# Shaping a nanobody interface against the sigma factor RpoN

The target is RNA polymerase sigma-54 factor RpoN from Bacillales, or possibly one domain of it: MDDFHCVEAALAGDDGALKTLHDRYVDHIFQYAYMSANNYHDAEEITQDVFLKMARALHTFRGDSSFKTWLFKISRHCVIDYYKKK

The starting binder is a nanobody of 119 residues: QVQLQESGGGLVQAGGSLRLSCAASGIDLEDAFVAWYRQTPGKQRERIAIIEIFGAIKYVDSVKGRFTISRDDAKNTMYLQMNSLIPEDTAVYYCNLVDLMSEEIENFWGRGTQVTVSS

This is the structural model for those sequences.
């Protein structure tokens, strides 16, 4: 099932589709956070924040970009927000 | 096949400048994390400069204001301009590319180029 269909299923209440998106991208998102933060512990916390925001914001994904690109944009915001709070 | 090839290293007197280049083939620098690392004898490799996939640039404090990372997407090449060199900058310098846009995470390293700063 491609990302678009996973998003549609997750929005329709299929929690398994949401878990599929998480499992598909968690390692990519961790690597993004680690490259940006240069700190393992911070990257772990940022990764958790990204997937919380993904679940809350999923209804805003319009398909104007790939889901991965959309998720990386969330990741960038999470990195910025994380270090504003520190 | 992906290859990263550094050039521009060498011997320079303190206060001098060098420009390192890293040419990429088999992969585009666009949409990747691109970084320079260095390694001195007896120490672990450290990241000194990075360009993130959305364009943010970061430096470690020891090189900030003296070194400039850049890339030229048309030439598929990243650069490190090194000014006001000091003997403590003596190291092997490595370019690094991390591609997250592929299904698999891909992390590539150059072979390294020696920079030696004499007093």

The site is largely helical. Target residues Tyr32, Met35 and Phe72 offer a hydrophobic surface, accompanied by the polar His28, Gln31 and Ser36 and the basic Lys68, Lys73 and Arg76. The nanobody engages it with all three complementarity-determining regions (CDRs). Numbering is sequential along each chain and follows no antibody scheme. However plausible, the structures and binding effects described here are predictions, not measurements.

Each trial introduces one or more binder mutations into the template, the best design so far.

## CDR2 and the target's Met35, Ser36 and Arg76

The first trial puts threonine in place of Ile50, which rests against target Met35. Relative to the template, the mutation seems to disfavor predicted complex formation strongly. No reliable bound arrangement emerges, so there are no new contacts to interpret. Both residues branch at the beta carbon, but threonine carries a hydroxyl, which may be poorly accommodated in these nonpolar surroundings.

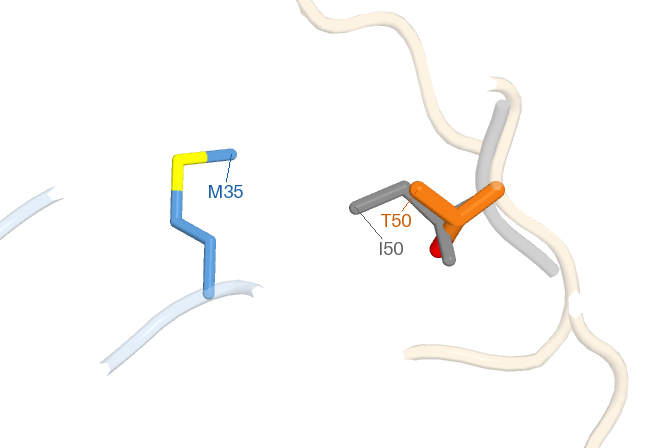
Threonine in place of Ile50 near target Met35, with the old side chain in gray, the new one in orange and the target in blue. Throughout, dashed lines are the polar contacts of just the one model drawn; only those that persist from model to model count as bonds in the text.

The next mutation is aspartate in place of Ala56, a residue with no consistent target contact. The predicted consequence is strengthened binding, and Asp56 enters the template. Its carboxylate forms a salt bridge with target Arg76, so the gain probably comes from giving an unused position a charge complementary to its neighbor.

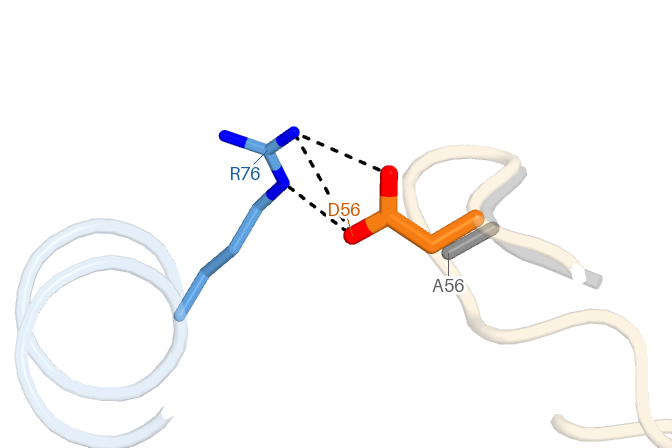
Aspartate in place of Ala56, with target Arg76.

Aspartate in place of Glu52 is then paired with asparagine in place of Lys58. Both original residues hydrogen-bond to target Ser36. When placed in the template, the pair shifts predicted binding unfavorably. Asp52 only grazes target Tyr32, and Asn58 keeps no stable contact. The shorter side chains apparently cannot reach Ser36, although this trial cannot apportion the loss.

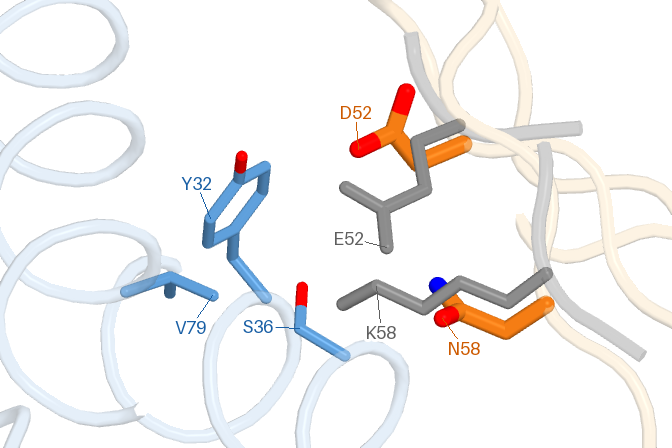
Aspartate in place of Glu52 and asparagine in place of Lys58, with target Tyr32, Ser36 and Val79.

## CDR3 around the target's Gln31

Tyrosine in place of Ile105 alters a residue that lies against target Asp27, His28 and Gln31. Compared with the template, it appears to disfavor complex formation in the model. Tyr105 retains only the Gln31 contact, suggesting that a long, flat ring fits this stretch of helix less readily than a compact aliphatic group.

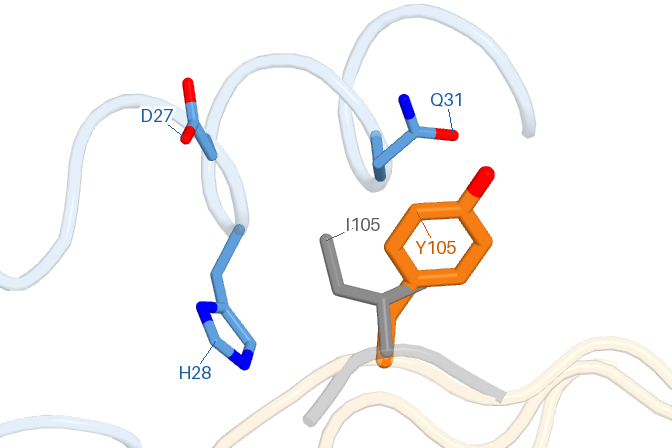
Tyrosine in place of Ile105, with target Asp27, His28 and Gln31.

Serine is tried in place of Leu100, whose side chain meets target Gln31, Tyr32 and Phe72 while its backbone hydrogen-bonds to Lys68. The computed consequence is greatly weakened binding. Ser100 keeps the backbone bond and touches Phe72, but loses Gln31 and Tyr32. A small polar residue probably leaves much of this surface uncovered.

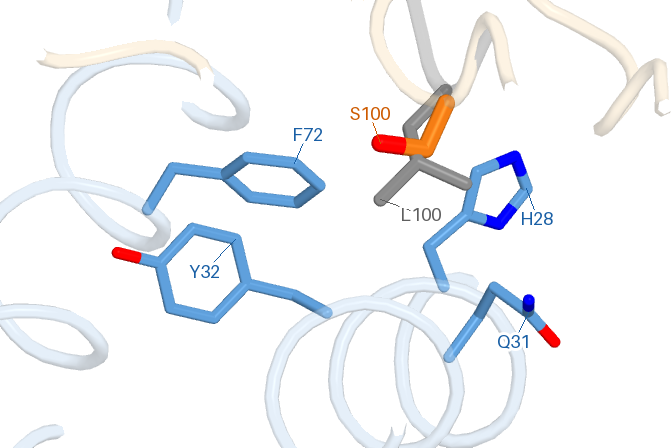
Serine in place of Leu100, with target His28, Gln31, Tyr32 and Phe72.

## CDR1 and CDR2 around the target's Tyr32

Tryptophan in place of Phe33 enlarges the CDR1 ring that sits against target Tyr32 and Met35. Introduced into the template, it shifts predicted binding very unfavorably. Trp33 touches the same residues, and binder Met101 gains packing against target Lys68, so the contacts do not explain the loss. The larger ring may be difficult to accommodate.

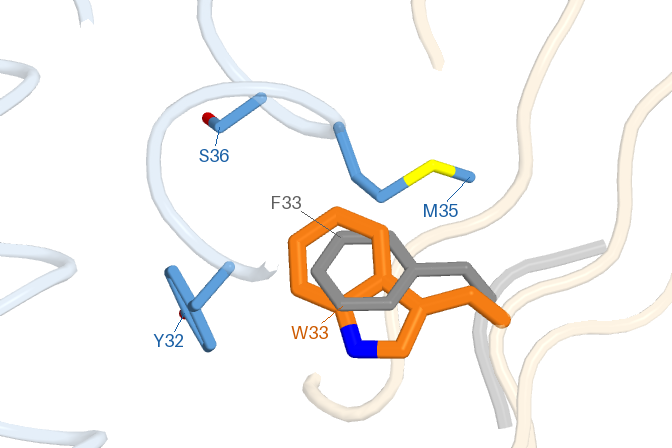
Tryptophan in place of Phe33, with target Tyr32, Met35 and Ser36.

Valine in place of the same Phe33 is combined with tyrosine in place of Asp56, the salt-bridge partner of target Arg76. Relative to the template, the pair is predicted to disfavor complex formation strongly. Val33 keeps target Met35 but loses Tyr32, while Tyr56 lies against Arg76, which now pairs with binder Glu52. Binder Phe54 also leaves target Tyr32, and binder Lys58 loses its bond to the Ser36 side chain. Either mutation could contribute to this rearrangement.

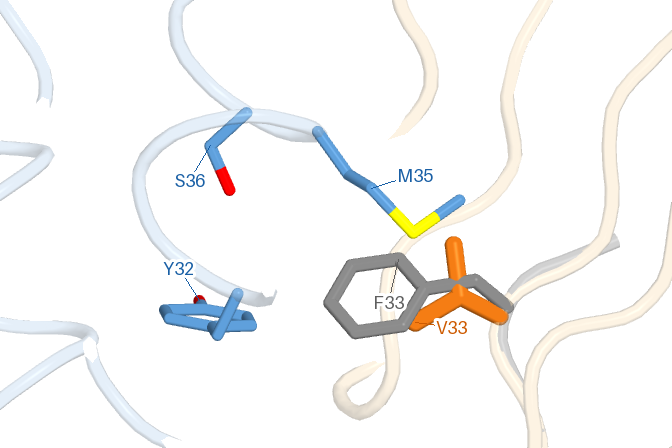
Valine in place of Phe33, with target Tyr32, Met35 and Ser36.

Valine in place of Phe33 is next tried alone, with Asp56 retained. The expected consequence is greatly weakened binding. Again positions 33 and 54 lose target Tyr32, and Lys58 loses its bond to the target's Ser36 side chain. Valine thus suffices for these disturbances. Taken with the tryptophan result, this suggests that phenylalanine has the size needed both to meet the target and to support CDR2.

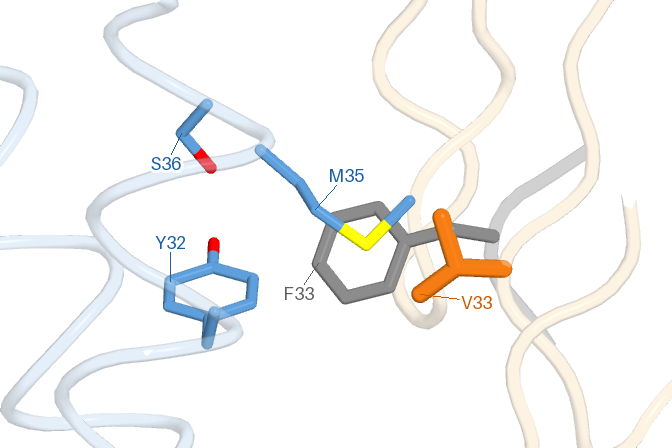
Valine in place of Phe33, shown beside target Tyr32, Met35 and Ser36.

Aspartate in place of Glu52, now on its own, shortens a side chain that touches and hydrogen-bonds to target Ser36. In the template, it shifts computed binding unfavorably. Asp52 merely brushes target Tyr32, and the unmutated binder Lys58 gives up its Ser36 bonds and lies against target Tyr83. Since charge is conserved, glutamate's length probably holds this polar network together.

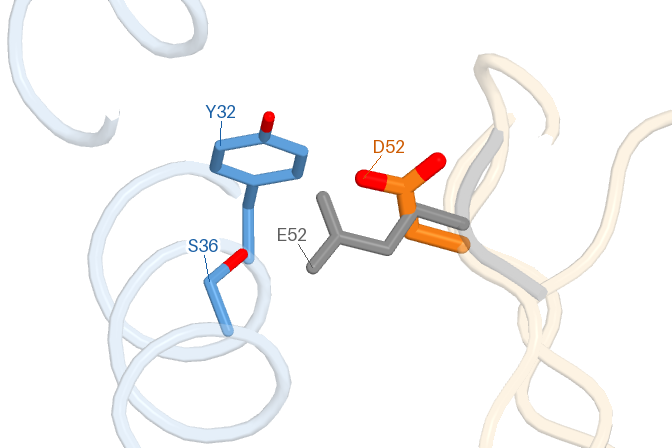
Aspartate in place of Glu52, with target Tyr32 and Ser36.

## The loops across the target's His28, Met35 and Phe72

Glutamine in place of Phe54 accompanies isoleucine in place of Leu100. Both original residues contact target Tyr32 and Phe72, with Phe54 also reaching Lys73 and Arg76. Against the template, the pair seems to disfavor modelled complex formation strongly. Ile100 preserves leucine's contacts, whereas Gln54 hydrogen-bonds to Arg76 and the Phe72 backbone and packs only against Arg76. Lost aromatic packing is a plausible cause, though neither mutation is isolated.

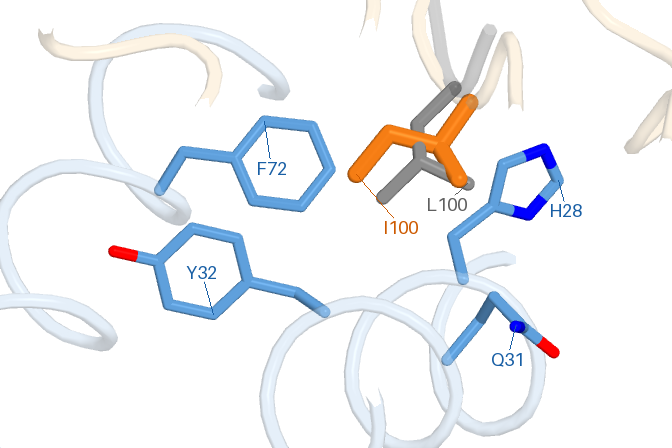
Isoleucine in place of Leu100, with target His28, Gln31, Tyr32 and Phe72.

Arginine in place of Glu103 reverses the charge of a residue whose backbone hydrogen-bonds to target His28. The predicted consequence is essentially preserved binding, and the template keeps Glu103. Arg103 makes the same bond, which presumably depends little on the side chain.

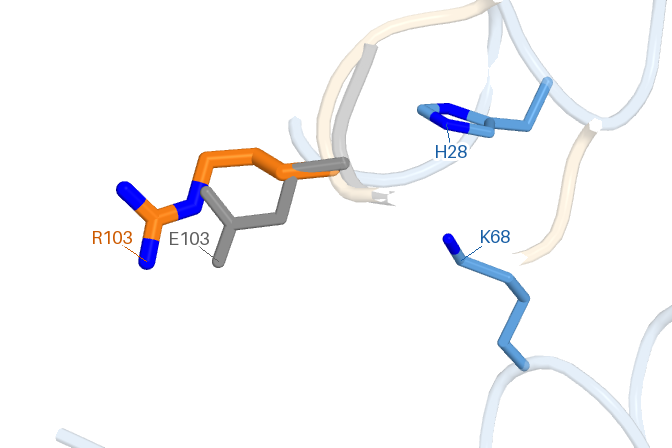
Arginine in place of Glu103, with target His28 and Lys68.

Methionine in place of Val98, a neighbor of target Met35, comes with tyrosine in place of Ile105, which meets target Asp27, His28 and Gln31. Placed in the template, they shift predicted binding unfavorably. Both positions keep their partners, and binder Met101 adds packing against target Lys68, so lost contacts offer no explanation. Tyr105 is already unfavorable alone, perhaps because of its shape, leaving the effect of Met98 uncertain.

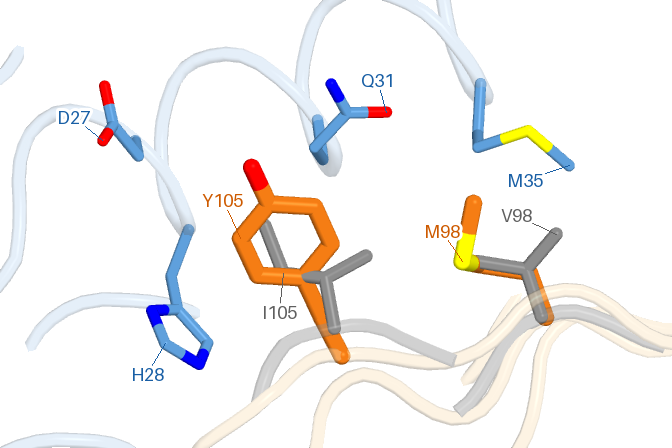
Tyrosine in place of Ile105 and methionine in place of Val98, with target Asp27, His28, Gln31 and Met35.

Valine in place of Ile50, which touches target Met35, is joined by lysine in place of Ser102, whose backbone bonds to target His28 and Lys68. Relative to the template, they seem to leave predicted complex formation about unchanged, and neither is kept. Lys102 maintains the backbone bonds, while Val50 has no persistent target contact. Unless the mutations offset each other, the earlier threonine result likely reflects polarity more than reduced size.

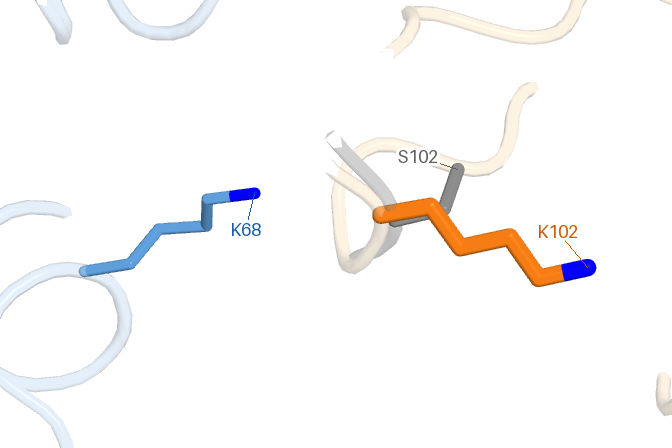
Lysine in place of Ser102, with target Lys68.

Another trial puts isoleucine in place of both Val98, beside target Met35, and Leu100, against target Gln31, Tyr32 and Phe72. The modelled consequence is weakened binding. The contacts are unchanged and do not account for it. Added bulk at position 98 or altered branching at position 100 may impair the fit.

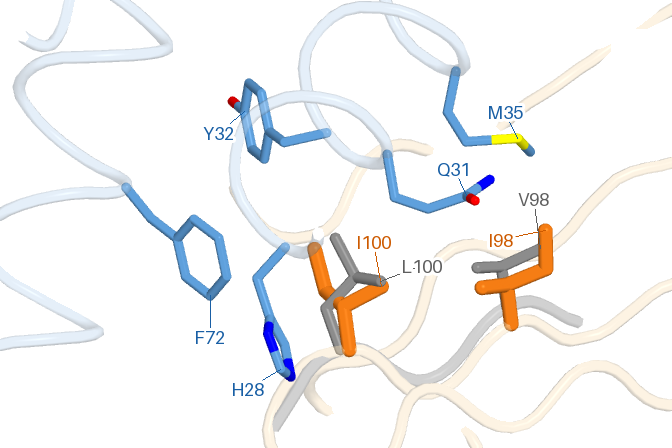
Isoleucine in place of Leu100 and Val98, with target His28, Gln31, Tyr32, Met35 and Phe72.

## The target helix from Lys68 to Arg76

Valine in place of Phe54, which spans target Tyr32, Phe72, Lys73 and Arg76, is paired with proline in place of Ser102, a backbone partner of target His28 and Lys68. Together they shift the template's predicted binding very unfavorably. The complex cannot be modelled with confidence. Valine offers less packing surface, and proline removes a backbone hydrogen-bond donor while constraining the loop, so either could be responsible.

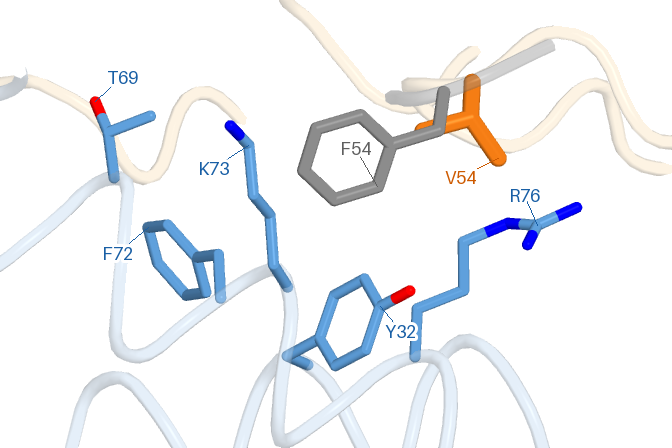
Valine in place of Phe54, with target Tyr32, Thr69, Phe72, Lys73 and Arg76.

Alanine in place of binder Asp28, which has no regular target contact, accompanies tryptophan in place of Met101, which touches target Phe72 and bonds through its backbone to Lys68. Relative to the template, the pair seems to favor predicted complex formation, and both mutations are carried forward. Trp101 keeps those interactions and adds packing against target Lys68 and Thr69, while Ala28 still lacks a steady partner. The broad indole ring is the likelier source of the gain, but an indirect contribution from Ala28 cannot be excluded.

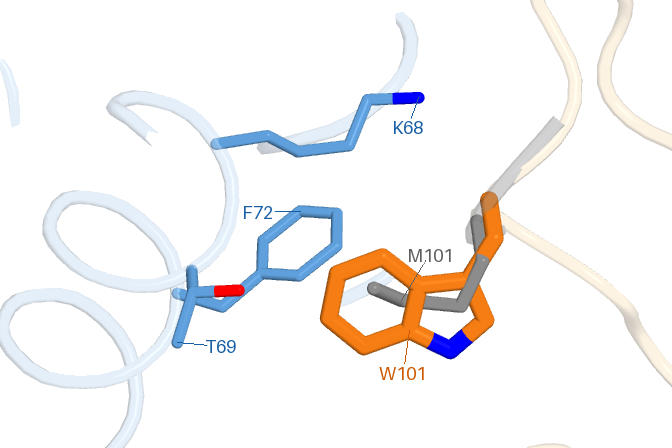
Tryptophan in place of Met101, with target Lys68, Thr69 and Phe72.

Glutamate in place of Phe54 introduces a charge where the ring meets target Tyr32, Phe72, Lys73 and Arg76. The predicted consequence is greatly weakened binding. Glu54 contacts only Arg76, with which it forms a salt bridge. Binder Ile53 loses target Phe72, and binder Glu52 and Lys58 lose their bonds to the target's Ser36 side chain. An ion pair apparently cannot replace the ring's packing, consistent with the glutamine and valine variants.

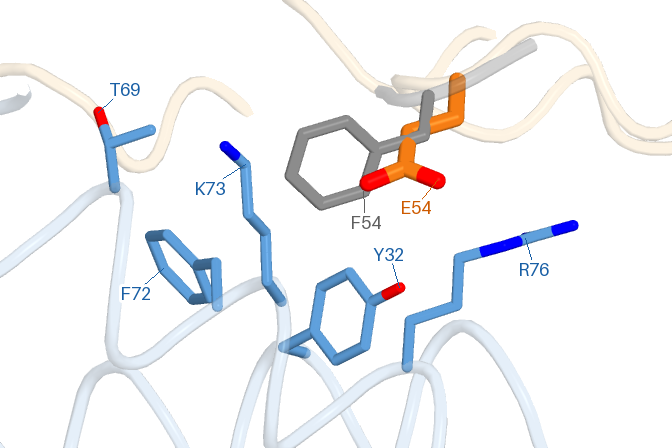
Glutamate in place of Phe54, with target Tyr32, Thr69, Phe72, Lys73 and Arg76.

## The interface as a whole

The best design carries alanine in place of Asp28, aspartate in place of Ala56 and tryptophan in place of Met101. It is predicted to bind far better than the starting nanobody, with a confidently modelled interface.

Its sequence is: QVQLQESGGGLVQAGGSLRLSCAASGIALEDAFVAWYRQTPGKQRERIAIIEIFGDIKYVDSVKGRFTISRDDAKNTMYLQMNSLIPEDTAVYYCNLVDLWSEEIENFWGRGTQVTVSS

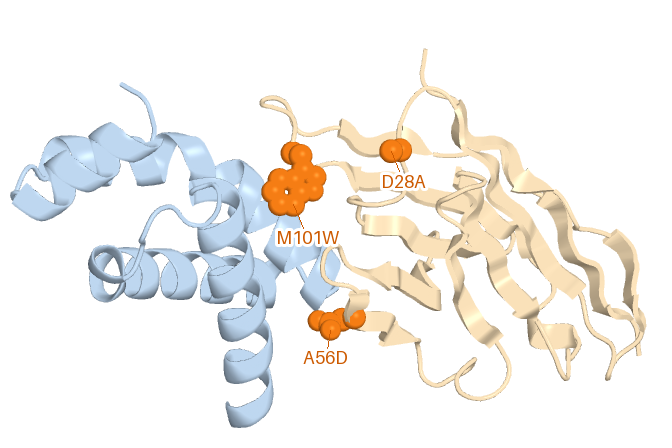
The whole final complex, with the target in pale blue, the binder in pale orange and the side chains that differ from the start as orange spheres.

The predictions favor a closely fitted hydrophobic core over target Tyr32, Met35 and Phe72, built on binder Phe33, Phe54 and Leu100. Around it, they favor a nonpolar residue at position 50 and retention of the compact Val98 and Ile105, although position 98 is never varied alone. Binder Ile53 and framework Arg47 also contact the target but remain untested.

Among the polar positions, the predictions favor the long Glu52 and Lys58 for reaching target Ser36, and aspartate at position 56 opposite target Arg76. Tryptophan at position 101, tested only alongside Ala28, appears to suit target Lys68, Thr69 and Phe72. Binder positions 102 and 103 interact through their backbones and seem to tolerate basic side chains. The changes to avoid, on these predictions, are small or polar residues in the core, a larger ring at position 33, a shorter side chain at position 52 and possibly proline where CDR3 bonds to the target through its backbone.